# Designing a nanobody against a Ferroplasma DUF2175 family protein

The target is a DUF2175 family protein from Ferroplasma sp.

Target sequence: MEYGCYVCNKIIKTGEKFTFTKEGPVHMDCFVAAERKKVPEGKAEYLRNLSMILDYELTMLVSLLSLKSEDKETSELIRRRINAIEKQAGETTGLIYNL

Starting nanobody, numbered sequentially along the chain: QVQLQESGGGLVQPGGSLRLSCAASGDIDSIVAMGWYRQSPGKQRELVATILSWEETDHVYSVKGRFTISRENAKNAWYLQMNSLKPEDTGVYYCHAFSYSEGSSWGQGTQVTVSS

Modelled complex:
Amino acid sequence: MEYGCYVCNKIIKTGEKFTFTKEGPVHMDCFVAAERKKVPEGKAEYLRNLSMILDYELTMLVSLLSLKSEDKETSELIRRRINAIEKQAGETTGLIYNL
Amino acid sequence: QVQLQESGGGLVQPGGSLRLSCAASGDIDSIVAMGWYRQSPGKQRELVATILSWEETDHVYSVKGRFTISRENAKNAWYLQMNSLKPEDTGVYYCHAFSYSEGSSWGQGTQVTVSS
């Protein structure tokens, strides 16, 4: 099942950076742009910093999802790293969403 | 892979209540969002409510003032309590889980019909 971004209403494609809020799935760039419109001017720098962190987290997530290994120990480590970064990206998303 | 099993749909009069349940099995540790979508006649499938994995276990919030979503981590289950039902709530309700690695997982859908 394909997702539509709740900001731009376009399908989120494989390999694109996206996240999830209570409003549903959303492209990373669409999410940041939408949140920038509602954030007070005094918090603009904080939003910029959180957005850079989210970008790094989602970039790593996409990279790890494409990484393959036939070695069982390496494959299990990759899985654990994916799970950890998913949680971190979710927490960063929540911080941005609640500014 | 995540497998989802729904229950609790049915026929109810306006003003009535239903509680939908979803049980998850399989790769449940990868789920980052869990919740419910619905598809009303003649409309696109729409998000009803979702709980994000980084939220607290007992996180419950009202959607549209009449629906409450909750989860029970010990059973890998989540619920949609629907109160004060109206005819426009009629549709097929799908439980939903999301992970970045697998994308969306859907239940089979359960029919909710609100009719006089």

Every structure and binding outcome here is a computed prediction, and none has been measured.

## The aromatic side chains of CDR2 and CDR3

I'd call E55Y with Y100N a heavy loser for predicted binding against the starting design, our first template. The variant has no reliable pose. The binder's Tyr100 normally rests against the target's Phe18, Leu61 and Glu86 and hydrogen-bonds to Thr19, while its Glu55 only grazes the target's Lys22. Losing the ring is the likelier cause.

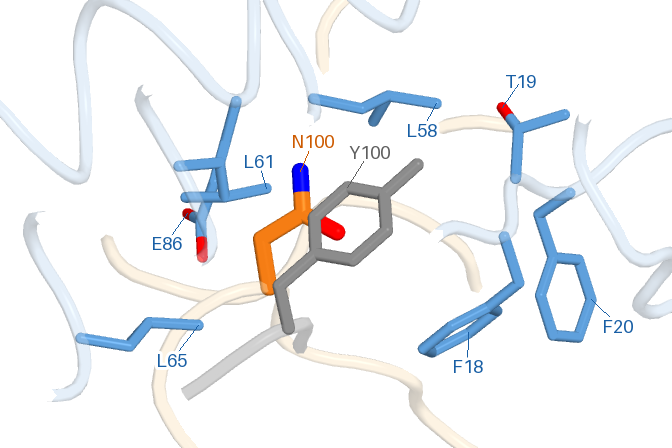
Y100N laid onto the template's pose near Phe18, Thr19 and Leu61, with the old side chain gray, the new one orange and target residues blue. Here and below, any dashes link polar atoms that lie close in one sampled model; the discussion ignores those that don't recur across predictions.

With L52S and S104W, modelled affinity holds about steady, so the template stays. The binder's Ser52 trades packing on the target's Thr21 for a hydrogen bond to Phe20's backbone. Its Trp104 makes the opposite exchange, giving up a hydrogen bond to the target's Tyr3 to lie against Tyr3 and Phe20.

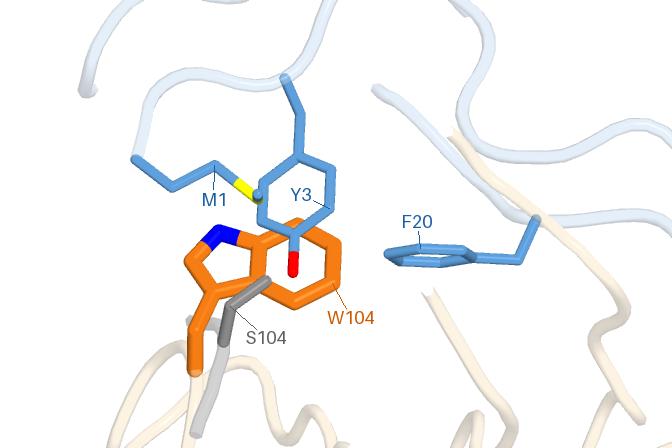
S104W beside the target's Met1, Tyr3 and Phe20.

Following W54T and F98V, the binder is predicted to bind far more weakly, with no dependable pose. In the template, Trp54 touches and hydrogen-bonds to the target's Gly90, and Phe98 meets its Tyr3, Phe18 and Phe20. The short, branched replacements probably cannot reach as far, though either could be responsible.

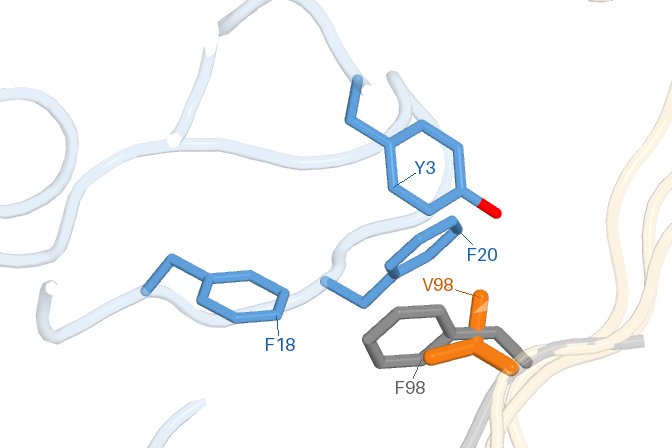
F98V laid onto the template's pose near the target's Tyr3, Phe18 and Phe20.

## CDR1 and the neighbouring loops

Grafting S30R and F98M onto the template improves its predicted grip, and this variant becomes the template. Where the binder's Ser30 only brushed the target, Arg30 forms a salt bridge with Glu86 and a hydrogen bond to Asn83, despite the like charge of the target's nearby Arg79. The binder's flexible Met98 keeps the target's Tyr3 and Phe20 and swaps Phe18 for Pro25. Either mutation could supply the gain.

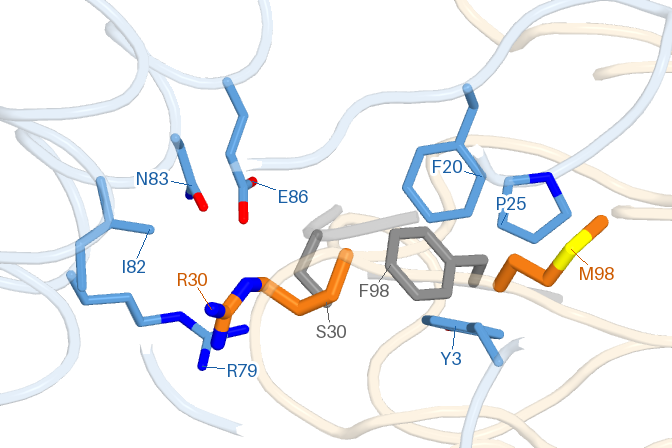
F98M and S30R with the target's Tyr3, Phe20, Pro25, Arg79, Asn83 and Glu86.

Under L52G, W54Y, E55H and Y100D, binding is expected to be strongly disfavoured. No convincing pose emerges. Gly52 removes the side chain that lay on the target's Phe20 and Thr21, and Asp100 would put a negative charge near its leucines and acidic Glu86. Both are plausible liabilities, but the other mutations may contribute.

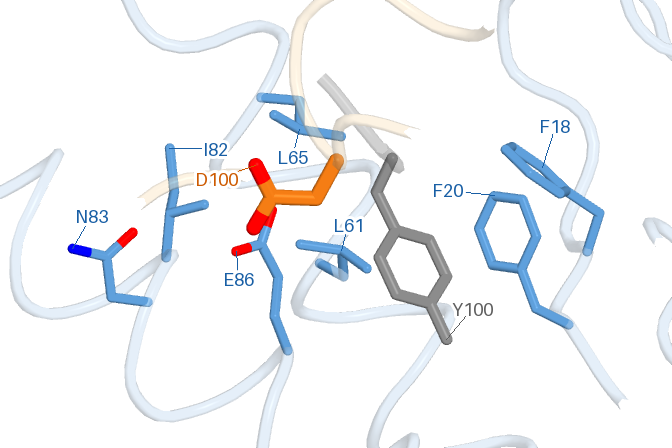
Y100D laid onto the template's pose near the target's Phe18, Leu61 and Glu86.

The V32A and M98F variant is a far worse predicted binder than the template. Ala32 loses valine's contact with the target's Phe20, and so does the binder's unchanged Tyr100. Restoring Phe98 recovers the target's Phe18 but gives up Pro25. Thinner packing around Phe20 may explain the drop.

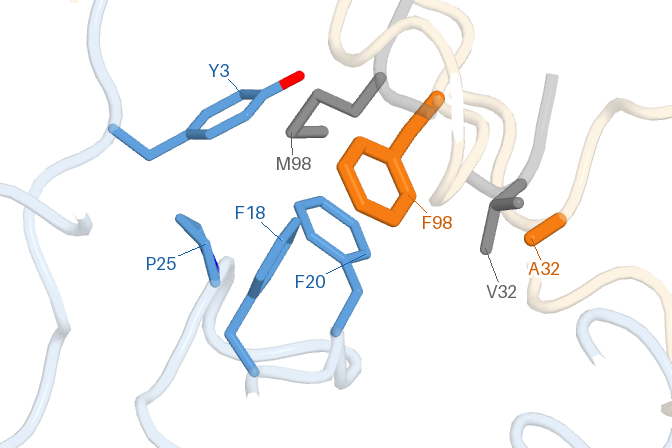
M98F and V32A with the target's Tyr3, Phe18, Phe20 and Pro25.

I'd call E102L neutral for predicted binding, and it is not kept. Neither glutamate nor leucine makes lasting contact with the target here, so removing the charge seems to matter little.

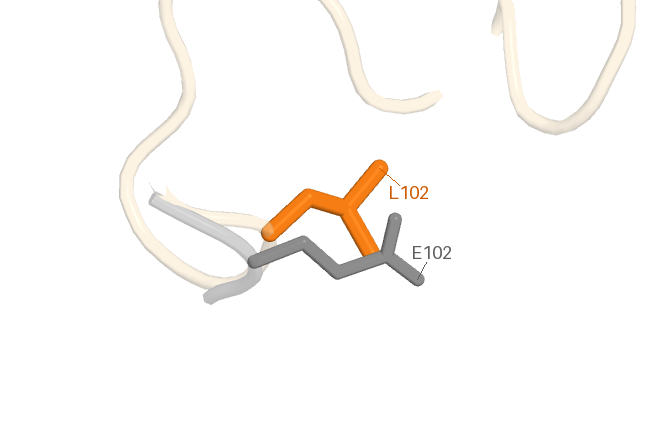
E102L, with no target residue close enough to draw.

D27A and R30L leave computed affinity about level, and the template is unchanged. Binder position 27 stays off the interface. Leu30 gives up arginine's bonds to the target's Glu86 and Asn83 and merely skims Arg79. Perhaps relief from charge repulsion offsets the loss, or Met98 supplied most of the earlier gain.

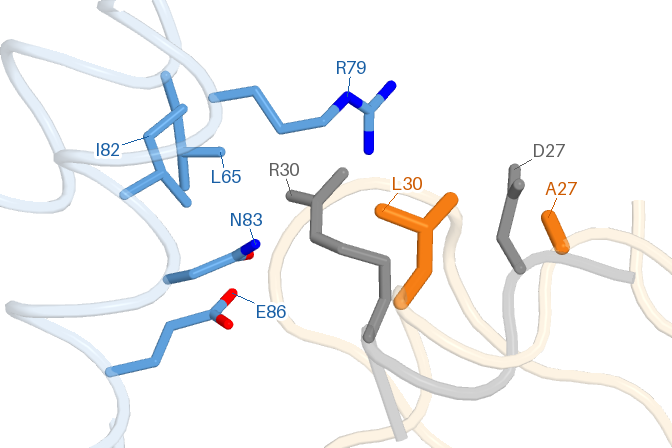
R30L and D27A with the target's Arg79, Asn83 and Glu86.

After R30Q, L52K, G103S and S104T, predicted binding is far weaker and the pose is uncertain. Since binder position 30 has just tolerated losing its charge, suspicion falls more on Lys52, which would bring a positive charge near the target's Phe20 and Lys22. The CDR3 mutations near the target's Tyr3 could also matter.

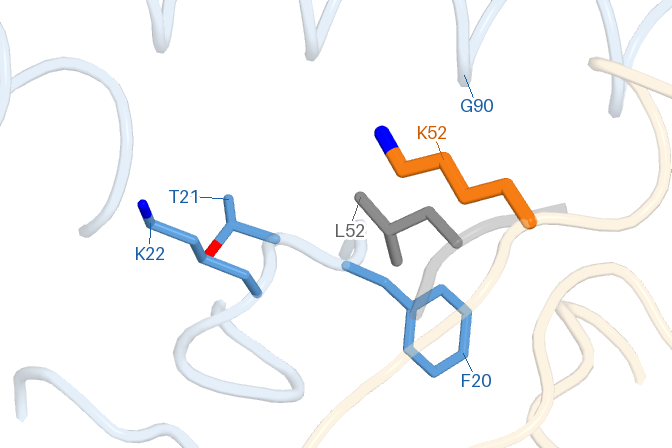
L52K near the target's Phe20, Thr21 and Lys22.

Adding R30F to the template leaves its modelled grip essentially unchanged, so Arg30 stays. Phe30 leans on the target's Arg79 and Ile82, while the binder's Ser101 picks up a hydrogen bond to the target's Glu86. This site appears to accept either polar bonds or nonpolar packing.

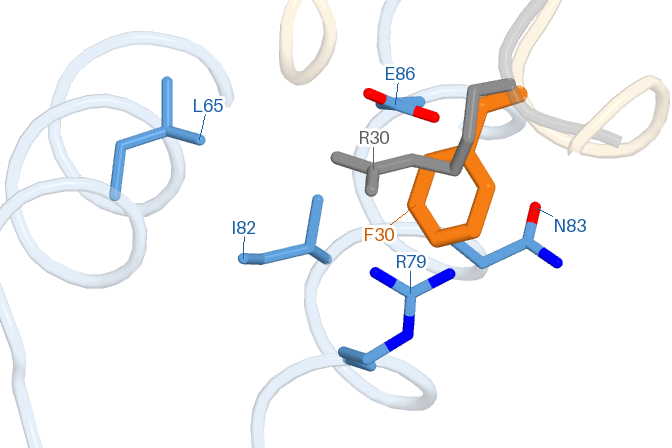
R30F beside the target's Arg79, Ile82 and Glu86.

## The target's strand from Phe18 to Phe20

With T50S, S99L, Y100G and S101A, binding is predicted to be disfavoured. The binder's Ser50 and Leu99 preserve hydrogen bonds to the target's Lys22 and Tyr3, and its Ala101 reaches the target's Phe18 and Glu86. Gly100 makes a backbone hydrogen bond to Tyr3 but abandons tyrosine's broad packing, which the new contacts apparently cannot replace.

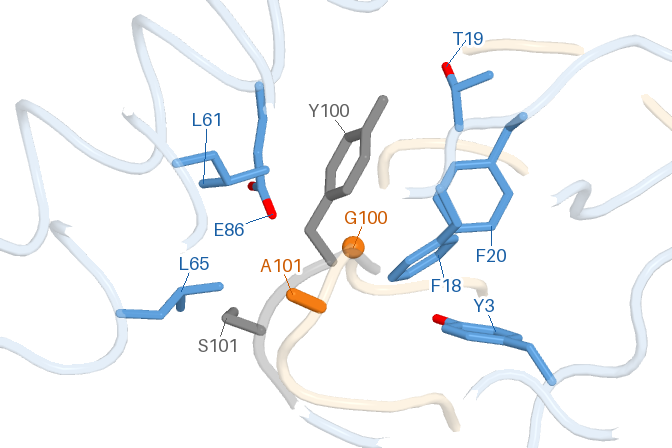
Y100G and S101A with the target's Tyr3, Phe18, Thr19, Leu61 and Glu86.

The L52P variant is a far better predicted binder than the template and replaces it. The binder's Leu52 lay against the target's Phe20 and Thr21, whereas Pro52 sits on Thr21 and Lys22. Nearby, the binder's Trp54 moves its hydrogen bond from the target's Gly90 backbone to that of Phe20. Proline restricts backbone motion, so it may hold CDR2 in a shape that suits this surface.

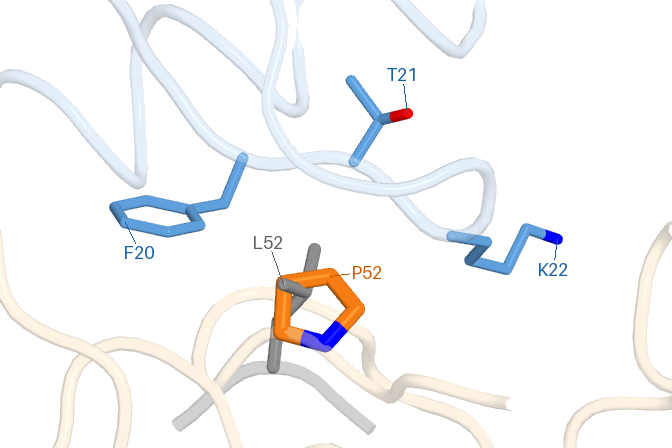
L52P against the target's Phe20, Thr21 and Lys22.

## The tip of CDR3

I'd call E56K, S99Q, E102L and G103E together a winner for predicted binding, and all are carried forward. The binder's Leu102 now nestles against the target's Tyr3, Lys13, Thr14 and Phe18, where glutamate only grazed Thr14. Glu103 adds a backbone hydrogen bond to Tyr3, Gln99 keeps one, and His96 loses its own bond to that target residue. Lys56 makes no lasting contact. E102L alone was neutral on an earlier template, so any benefit from it probably depends on the surrounding changes.

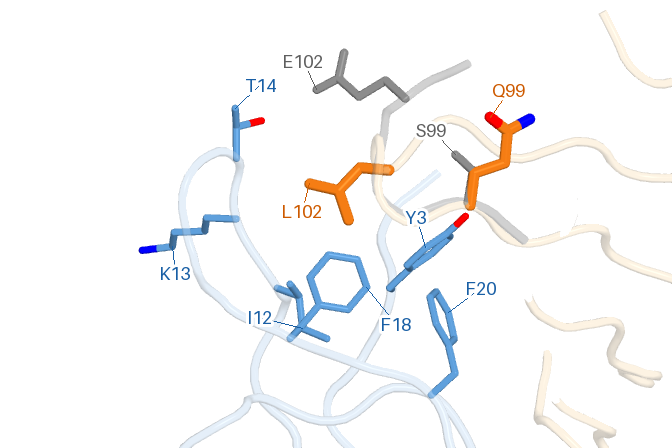
E102L and S99Q with the target's Tyr3, Lys13, Thr14 and Phe18.

When D29V, P52V, Y100W and S101K go in, modelled affinity falls. The binder's Trp100 retains tyrosine's packing and reaches the target's Ala89, but hydrogen-bonds to Phe18's backbone instead of Thr19. Its Lys101 touches the target's Leu65, and Val29 stays clear. Val52 lets go of the target's Lys22, and the binder's Trp54 bonds to Gly90 again. Undoing proline's arrangement may be the cost, so tryptophan cannot be judged on its own.

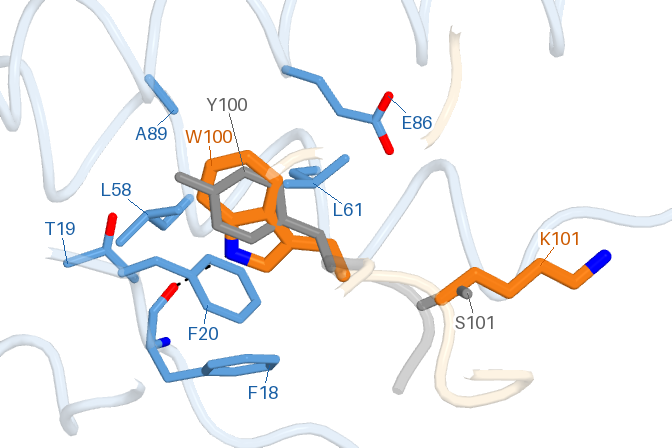
Y100W and S101K with the target's Phe18, Thr19, Leu61, Glu86 and Ala89.

Following P52V and Y100K, predicted binding is far weaker. The binder's Lys100 still touches the target's Phe20, Leu61 and Glu86, but loses Phe18, Thr19 and Leu58. The target's Lys22 loses both its packing with position 52 and its salt bridge to the binder's Glu55. The previous variant also had Val52 and fell less, which hints that position 100 prefers a ring.

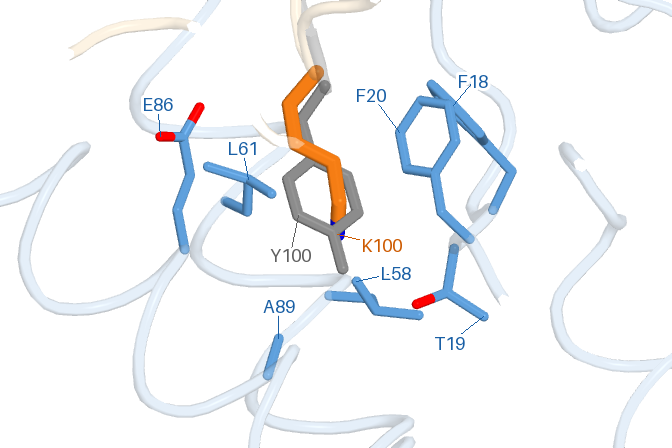
Y100K among the target's Phe18, Thr19, Phe20, Leu61 and Glu86.

Grafting on A33L, T50E, P52G and Y100N greatly loosens the predicted grip, leaving no trustworthy pose. The binder loses both proline's rigidity and tyrosine's ring. Its Leu33 may also crowd the target's Phe20, and its Glu50 could repel the target's Glu23.

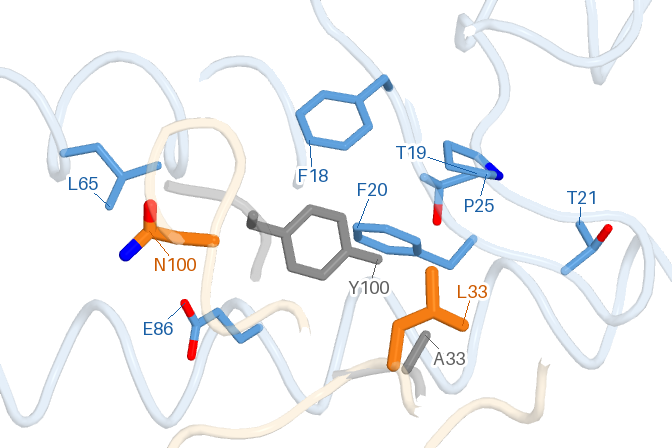
Y100N and A33L laid onto the template's pose near the target's Phe18, Thr19 and Phe20.

Under S101T and L102I, binding is expected to be disfavoured. The binder's Thr101 settles on the target's Leu65, but Ile102 keeps only Thr14, losing Tyr3, Lys13 and Phe18. The backbone hydrogen bond from the binder's Glu103 to Tyr3 also disappears. Both new side chains branch close to the backbone, which may distort the loop.

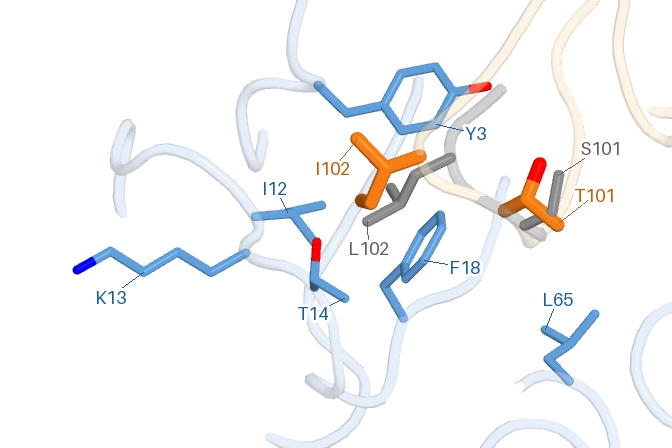
L102I and S101T with the target's Tyr3, Lys13, Thr14, Phe18 and Leu65.

## The whole interface

The best design carries S30R, L52P, E56K, F98M, S99Q, E102L and G103E. It is predicted to bind far better than the start, with a confidently modelled interface.

Final sequence: QVQLQESGGGLVQPGGSLRLSCAASGDIDRIVAMGWYRQSPGKQRELVATIPSWEKTDHVYSVKGRFTISRENAKNAWYLQMNSLKPEDTGVYYCHAMQYSLESSWGQGTQVTVSS

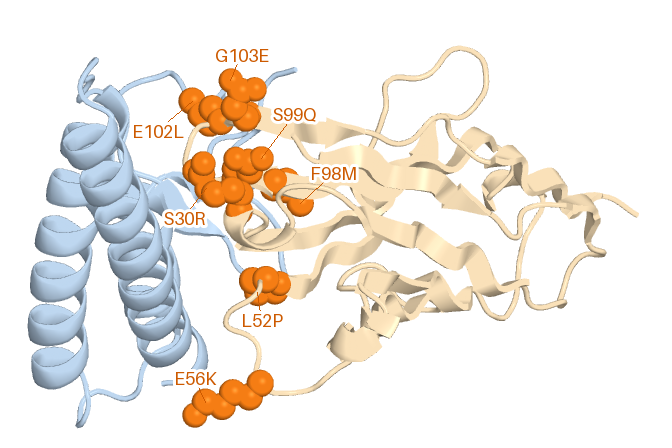
The final complex, with the target pale blue, the binder pale orange and side chains that differ from the start as orange spheres.

The predictions favor a binder that covers the target's Tyr3, Phe18 and Phe20 and extends onto the adjoining helices. Position 100 appears to need an aromatic side chain, with tyrosine packing against Phe18, Phe20, Leu58 and Leu61 and hydrogen-bonding to Thr19. Proline at 52 is the best-supported single gain, alongside Trp54 lying against the target's helix from Gly90 to Tyr97.

The favored design also keeps compact, nonpolar Val32 and Ala33 on the target's Phe20, with flexible Met98 nearby and leucine at 102. Its backbone at 99 and 103 hydrogen-bonds to the target's Tyr3. Position 30 is forgiving, accepting arginine, leucine or phenylalanine.

The changes to avoid are small or charged residues at 100, glycine or lysine at 52, valine in place of Pro52, and shrinking Val32 or Trp54. Each appears only in combination with other mutations, so these cautions are inferences from the predictions.